Designing a minibinder against a MazG-like protein

The target was a protein from Oscillatoriales containing the putative catalytic core domain of the NTP pyrophosphohydrolase MazG. Every structure and binding outcome described here was computed rather than measured.

Target sequence: MNLAEYQQQAEKTYQPPSNLENSLAYITWVLGVSAKAGELSWRVTQLINESDGEMDYQTTLQIMDVMGFILWNMSQLASELKINLSDIAVSNLQKVAQLDNP

Starting design, 93 residues: SKKEKNKEKAKELADNPEAKLKELEDKQKEGLKELAALQKKLKAAKPGSKEAKELEKQIKKQIDKVLATSIKKSSEVNDAIAEYAKFKQSIKS

Predicted starting complex, target first:
């Protein structure tokens, strides 16, 4: 599945979580990214600080799930703003390449 | 044993990030619900009226409040995570 296909499929899962009108619906997705970013920090902190590695598999699955929700919220925000998720990815890779070129 | 006491305290400290994450989500939902209620009231108000103008002002304030609350609650989540991490480092051999 490529990013354009993912964005199309994610749009089919859209549910209005708060009855916000379309002009303000983007706030929902921004807040979702914020909440999931906090959860990501927590799960990574747990992974790093577990003493014997017994939680690596379970915590890795939680990290994957949280990353999925971040991606989902970002994709919904992109759709709300009429931006292709693939264009976001291409634009970002061009910027990252410039950071590595002295 | 000391190992079991440390494991129990680490589990206890881990409850705080979990609680703060839930509180963050609950506050976000609460703020969004209030914002939607204000939009509904604005839709019902006479366009250009004093009531509509006041509701538009309240909506702008509510947006700012929702975003500021999210920032504050996110900071509390980070503080709780830092407390857990500090304890885990203090017992690392």
């Amino acid at each position: 599945m490529n990013l354009a296909e993912y964005q199309q499929q994610a749009e089919k899962t859209y549910q209005p979580p708060s009855n916000l009108e379309n002009s303000l619906a983007y706030i929902t997705w921004v807040l979702g990214v914020s909440a999931k970013a906090g959860e990501l920090s927590w799960r990574v902190t747990q992974l790093i600080n577990e003493s014997d590695g017994e939680m690596d598999y379970q915590t890795t699955l939680q990290i994957m799930d949280v990353m999925g929700f971040i991606l989902w919220n970002m994709s919904q925000l992109a759709s709300e703003l009429k931006i292709n998720l693939s264009d976001i990815a291409v634009s970002n890779l061009q910027k990252v390449a410039q950071l590595d070129n002295p | 044993s000391k190992k079991e006491k440390n494991k129990e305290k680490a589990k206890e400290l881990a409850d705080n990030p979990e609680a703060k994450l839930k509180e963050l989500e609950d506050k976000q939902k609460e703020g969004l619900k209030e914002l939607a209620a204000l939009q509904k009231k604005l839709k019902a108000a006479k366009p250009g009226s004093k009531e509509a103008k006041e509701l538009e002002k309240q909506i702008k304030k509510q947006i700012d409040k929702v975003l500021a609350t999210s920032i504050k609650k996110s900071s509390e989540v980070n503080d709780a995570i830092a407390e857990y991490a500090k304890f885990k480092q203090s017992i690392k051999s």

The binder laid two helices along a mostly helical stretch of the target. On the first helix, A14, P17, E18 and L21 gathered around the target's W42, with E18 also forming a salt bridge to the target's R43. Further along, the binder's L24 met the target's A35, while its L32, L35 and A36 covered a greasy patch including the target's L20, L24 and L31. The second helix ran back alongside, from I63 against the target's I27, through I81 and Y84 against the target's W42 and T45, to K88 and Q89 at the target's N49.

Each variant put substitutions into the best binder so far, called the current lead, and was compared with it.

1. With A14E and A36E in place, the target was predicted to be engaged about as well as by the starting design. The binder's E14 kept alanine's contact with the target's W42 and added a hydrogen bond to its Q46, but sat near the like charge of its E50. At binder position 36, contact with the target's L20 gave way to contact with S18 and a hydrogen bond to the N19 backbone. Gains and costs may have cancelled, and neither substitution was kept.

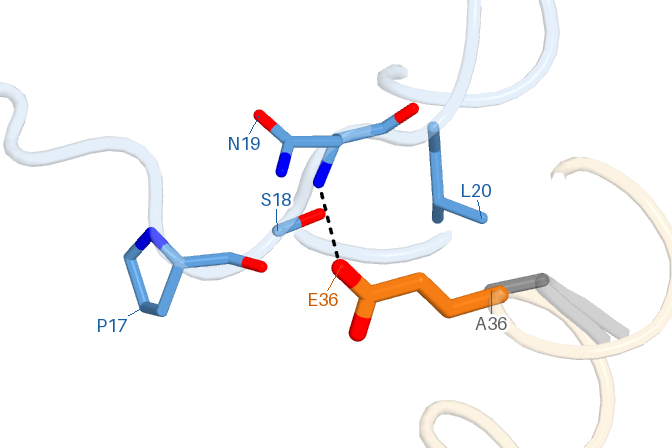
A36E beside the target's S18, N19 and L20, with the old side chain gray, the new one orange and target residues blue. Each close-up shows one of several predicted models, with close polar atoms joined by dashes; some don't hold up in repeat predictions, and the text doesn't count them.

2. Modelled binding under P17V and E18D was essentially preserved. Valine rested against the target's W42 as proline had, and aspartate, though shorter than glutamate, retained the hydrogen bond to W42 and the salt bridge with the target's R43. The starting design remained the current lead.

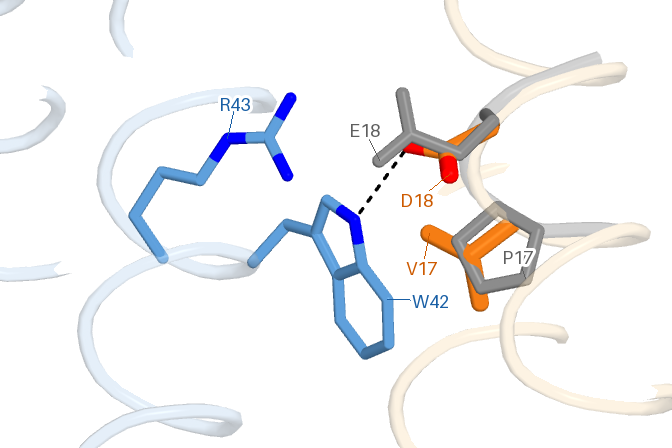
P17V and E18D near the target's W42 and R43.

3. The variant with L24M and L32H had lower predicted affinity and was dropped. These binder leucines had lain against the target's A35 and L31, respectively. No reliable placement emerged for the variant, so its contacts could not be read, though polar histidine plausibly suited the greasy patch poorly.

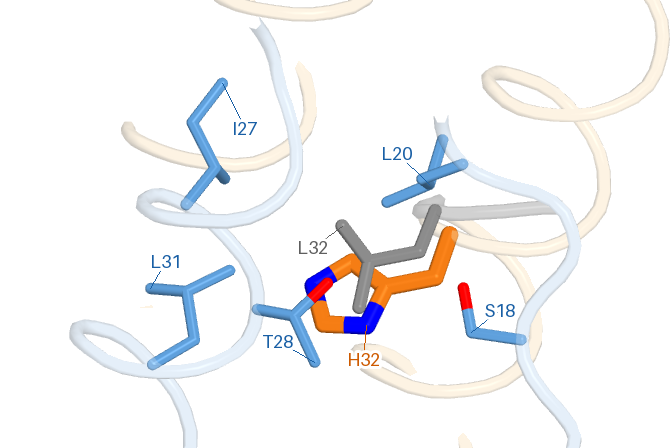
L32H with the target's L20, I27, T28 and L31.

4. With L67M and K88M, the binder was expected to hold the target more avidly, and this became the current lead. The binder's L67 had only grazed the target's L31, whereas the longer methionine also brushed I27. M88 stayed against the target's N49 but gave up lysine's hydrogen bond to that backbone, and the binder's Y84 gained close contact with the target's E50. These modest shifts did not reveal which substitution helped.

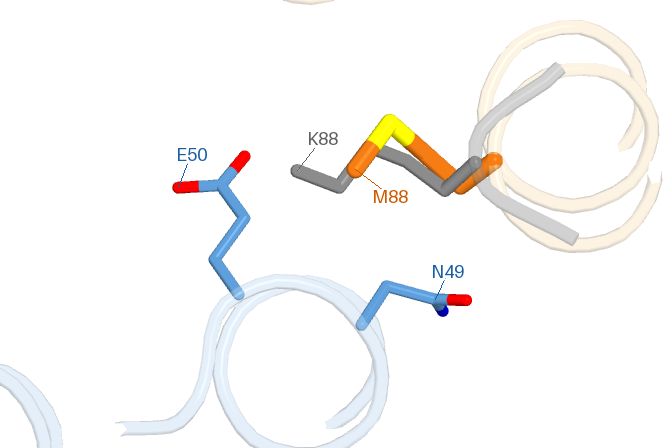
K88M next to the target's N49 and E50.

5. Q28G and I81R brought a predicted gain in complex formation, and both were carried forward. The binder's R81 lay along the target's S41, W42 and T45 as isoleucine had, and added a hydrogen bond to T45. Arginine's hydrocarbon stem and polar tip could suit such a mixed surface. G28 surrendered glutamine's backbone hydrogen bond and most of its contact with the target's L31. Elsewhere, the binder's M67 settled against the target's I27 and V30, while its E25 lost a salt bridge with the target's K36.

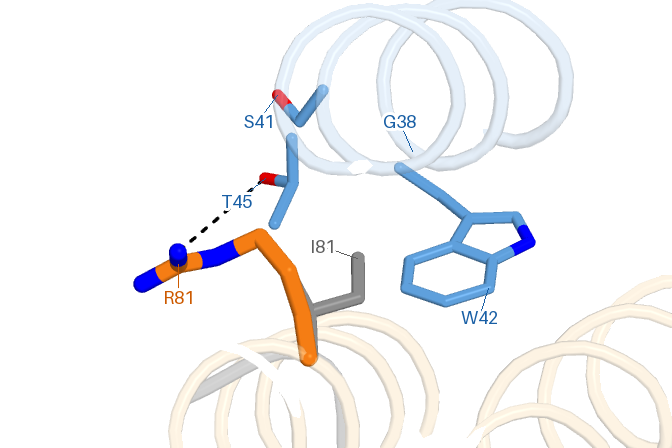
I81R among the target's G38, S41, W42 and T45.

6. With K33E and S70H in place, the target was engaged better in the prediction, making this the current lead. The binder's H70 retained serine's hydrogen bond to the target's S34 while pressing against L31, S34 and A35, although the binder's M67 slipped off the target's V30. Binder position 33 made no lasting contact before or after. Histidine's added surface was thus the likelier cause, but it was not tested alone.

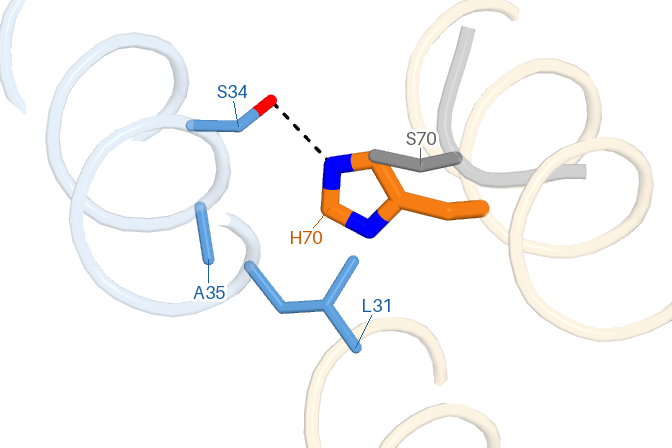
S70H with the target's L31, S34 and A35.

7. Predicted binding under L24E and I59K was severely impaired, and the pair was discarded. The binder's L24 had covered the target's A35, and its I59 had skimmed the target's L24. The variant could not be positioned with confidence. Both substitutions put charges where nonpolar groups had met, and burying an unpaired charge is generally costly.

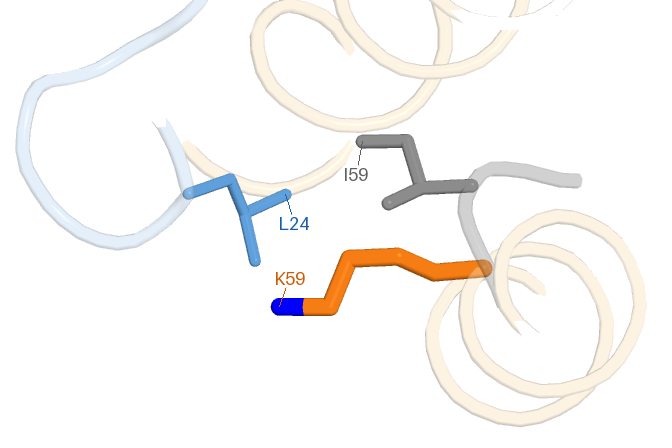
I59K near the target's L24.

8. The variant with M67F and I71A had higher computed affinity and took over as the current lead. The binder's M67 had been only lightly touching the target's I27 and L31, whereas phenylalanine sat firmly against both. Its broad ring probably filled this hydrophobic space better. Binder position 71 had no persistent target contact either way, though an indirect benefit from alanine remained possible.

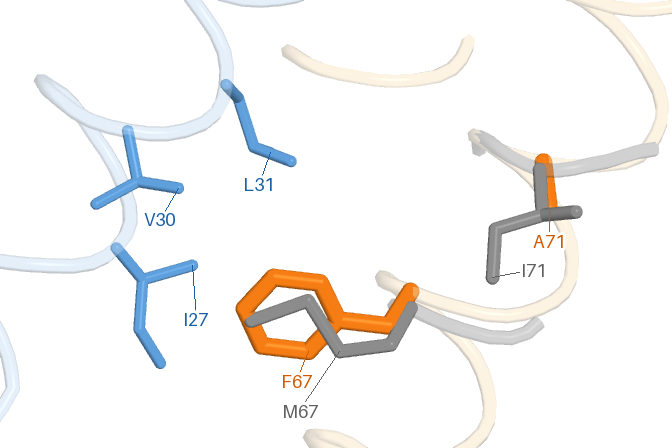
M67F and I71A with the target's I27, V30 and L31.

9. With P17Y and R81L, the binder was predicted to bind far less avidly, and neither was retained. Y17 stayed against the target's W42 and hydrogen-bonded to its G38 backbone, while L81 kept arginine's neighbours but lost the bond to the target's T45. The binder's L21 came away from the target's W42, and its H70 from the target's A35. Bulky tyrosine may have shifted the fit, and new hydrogen bonds from the binder's Y84 and K92 evidently did not compensate.

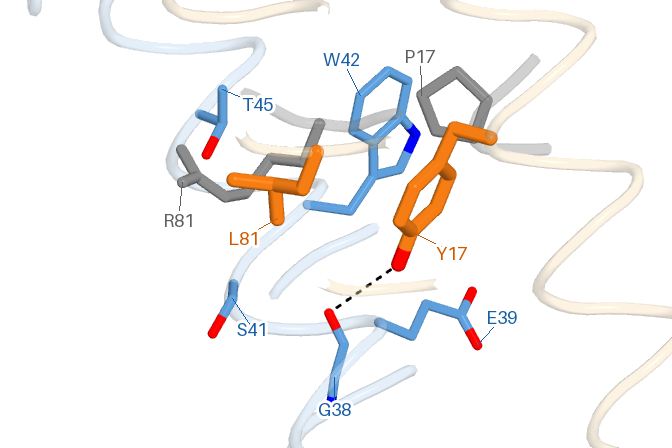
P17Y and R81L around the target's G38, E39, S41, W42 and T45.

10. F67L and H70Y led to a large modelled loss in complex formation and were set aside. Leucine made no steady contact where phenylalanine had covered the target's I27 and L31. Tyrosine still lay against the target's L31 and S34, but exchanged histidine's S34 hydrogen bond for one to the A35 backbone and no longer nestled against A35. Either change could have hurt, despite a new salt bridge between the binder's K92 and the target's D52.

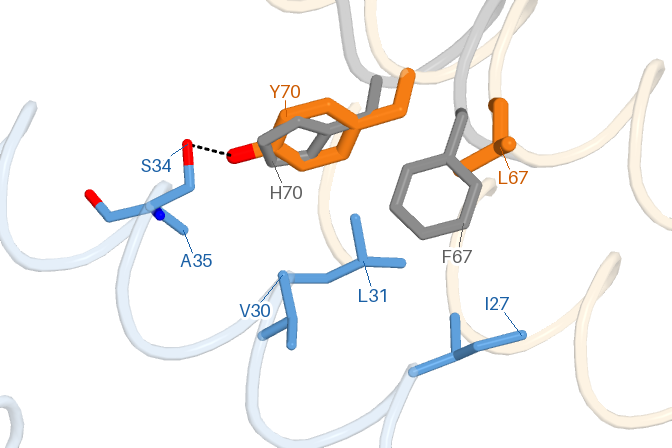
F67L and H70Y facing the target's I27, V30, L31, S34 and A35.

11. With E18K and K92E in place, the target was predicted to be engaged less well, so the current lead stood. Reversing the charge at binder position 18 removed the salt bridge with the target's R43 and the hydrogen bond to its W42, which lysine merely brushed. E92 lost the hydrogen bond that K92 had made to the target's N49 backbone. Both losses plausibly contributed.

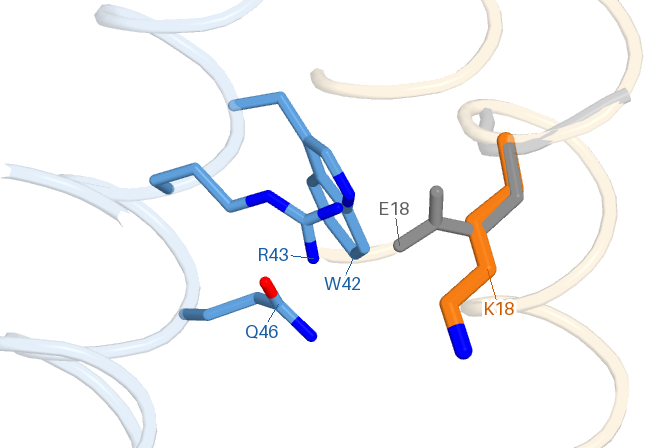
E18K by the target's W42, R43 and Q46.

12. Computed binding under Y84V and K92I was greatly weakened, and the variant was abandoned. The binder's Y84 had spanned the target's W42 and T45, and its K92 had bonded to the target's N49 backbone. No dependable arrangement was found, but valine probably lacked the ring's reach, and isoleucine's side chain cannot donate a hydrogen bond.

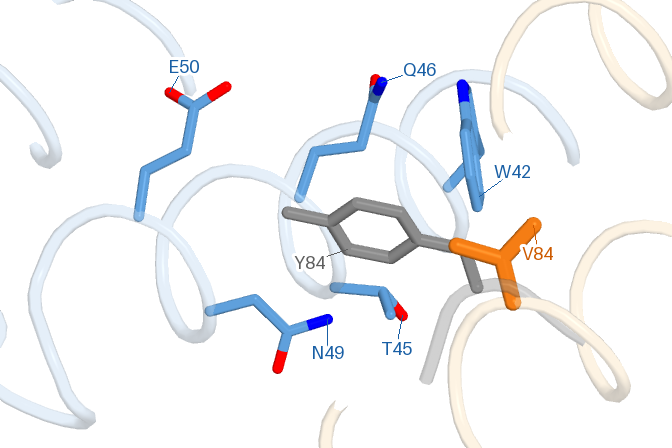
Y84V with the target's W42, T45, Q46, N49 and E50.

13. The variant with H70A and Q89L had much lower predicted affinity and was not kept. Its position on the target was uncertain. The binder's Q89 had scarcely reached the target's N49, whereas H70 had covered the target's L31, S34 and A35 and hydrogen-bonded to S34. Trimming histidine to a methyl group was therefore the stronger suspect.

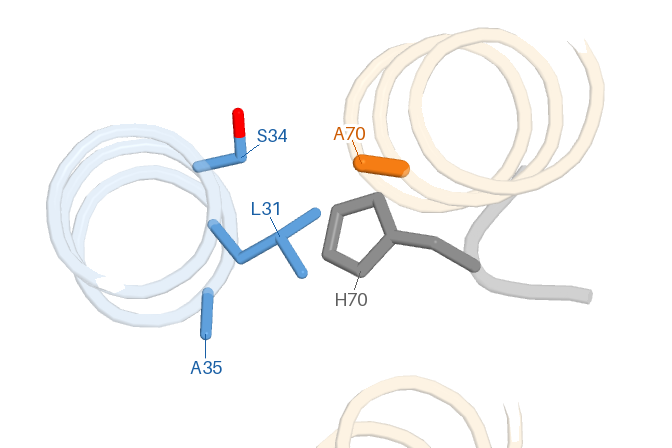
H70A opposite the target's L31, S34 and A35.

14. With V77I and Y84D, the binder was expected to hold the target far less avidly, leaving the current lead unchanged. Again, no trustworthy complex emerged. Aspartate removed the ring that had covered the target's W42 and T45 and may have been repelled by its E50. Isoleucine could also have crowded the target's G38, which the binder's V77 had just reached.

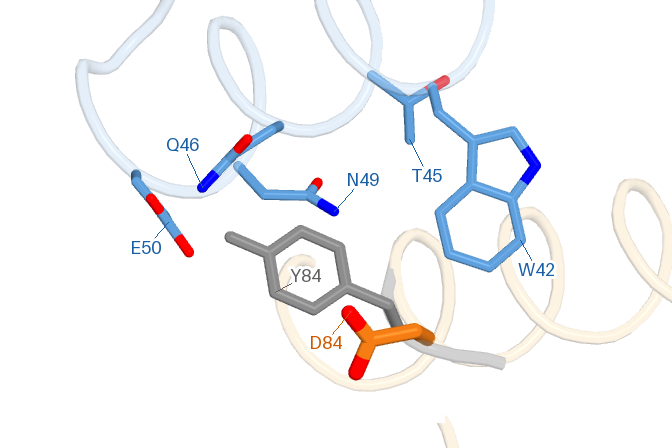
Y84D near the target's W42, T45, Q46, N49 and E50.

15. L35V and M88T produced a predicted loss in complex formation and were dropped. The binder's L35 had rested against the target's L20 and L24, but the shorter valine only grazed the latter. T88 kept contact with the target's N49 and added a hydrogen bond to it. The lost hydrophobic contact may have outweighed that bond, and both new residues also favor helices less than those they replaced.

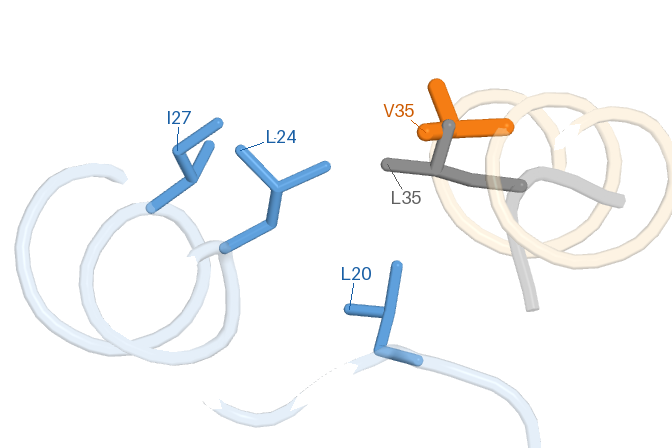
L35V with the target's L20, L24 and I27.

16. With L24F and K92I in place, the target was engaged far worse in the model, and neither was carried forward. The binder's F24 met the target's A35 as leucine had, but the binder's H70 lost contact with that alanine, suggesting that the larger ring crowded it out. I92 also forfeited the hydrogen bond to the target's N49 backbone, so the cause was not isolated.

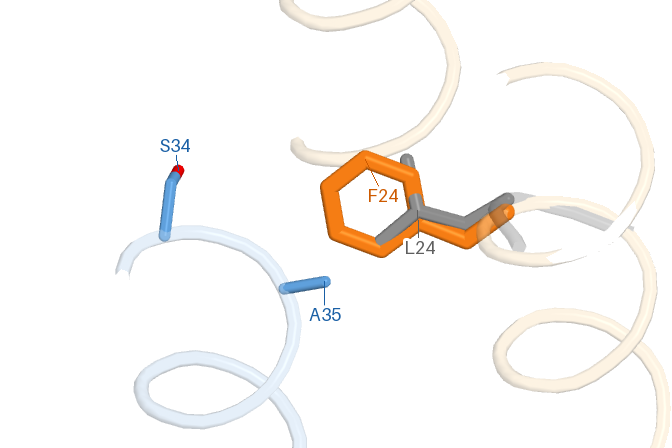
L24F beside the target's S34 and A35.

17. Predicted binding under E18V and H70Y was sharply impaired, and the pair was rejected. Valine lost the salt bridge with the target's R43 and the hydrogen bond to its W42. Tyrosine stayed against the target's L31 and S34 and bonded to the S34 backbone, but again lacked histidine's snug contact with A35. The binder's R81 also lost its bond to the target's T45, although its Y84 gained one to the target's E50.

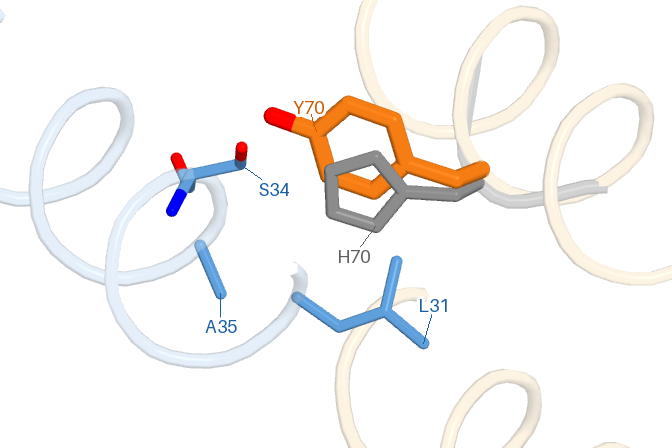
H70Y alongside the target's L31, S34 and A35.

The best design overall was variant 8, which differed from the start by Q28G, K33E, L67F, S70H, I71A, I81R and K88M. It was predicted to bind far better than the starting design, with a confidently modelled interface.

Final sequence: SKKEKNKEKAKELADNPEAKLKELEDKGKEGLEELAALQKKLKAAKPGSKEAKELEKQIKKQIDKVFATHAKKSSEVNDARAEYAKFMQSIKS

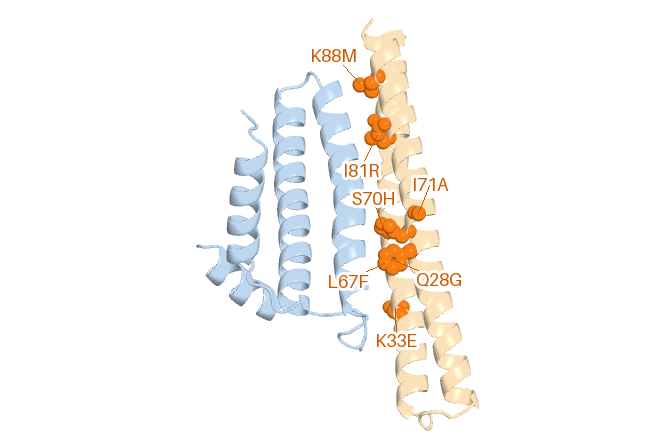
The final complex, with the target pale blue, the binder pale orange and side chains that differ from the start as orange spheres.

Because substitutions came in pairs, the lessons for single positions remained inferences. Over the target's L20, L24, I27 and L31, the predictions favored ample hydrophobic side chains: leucines at binder positions 32 and 35 and phenylalanine at 67. At the target's S34 and A35, they favored a compact ring able to hydrogen-bond, histidine at binder position 70, beside leucine at 24.

Around the target's W42, R43 and T45, they favored an acid at binder position 18, a small nonpolar residue at 17, arginine at 81 and tyrosine at 84. Near the target's N49, they favored methionine at binder position 88 and lysine at 92.

The predictions argued against putting charges on the nonpolar surfaces, shrinking binder residues 35, 67, 70 or 84, removing the acid at 18, or placing bulky rings at 17, 24 or 70. Extra hydrogen bonds were no guarantee of better predicted binding, particularly when close packing was lost.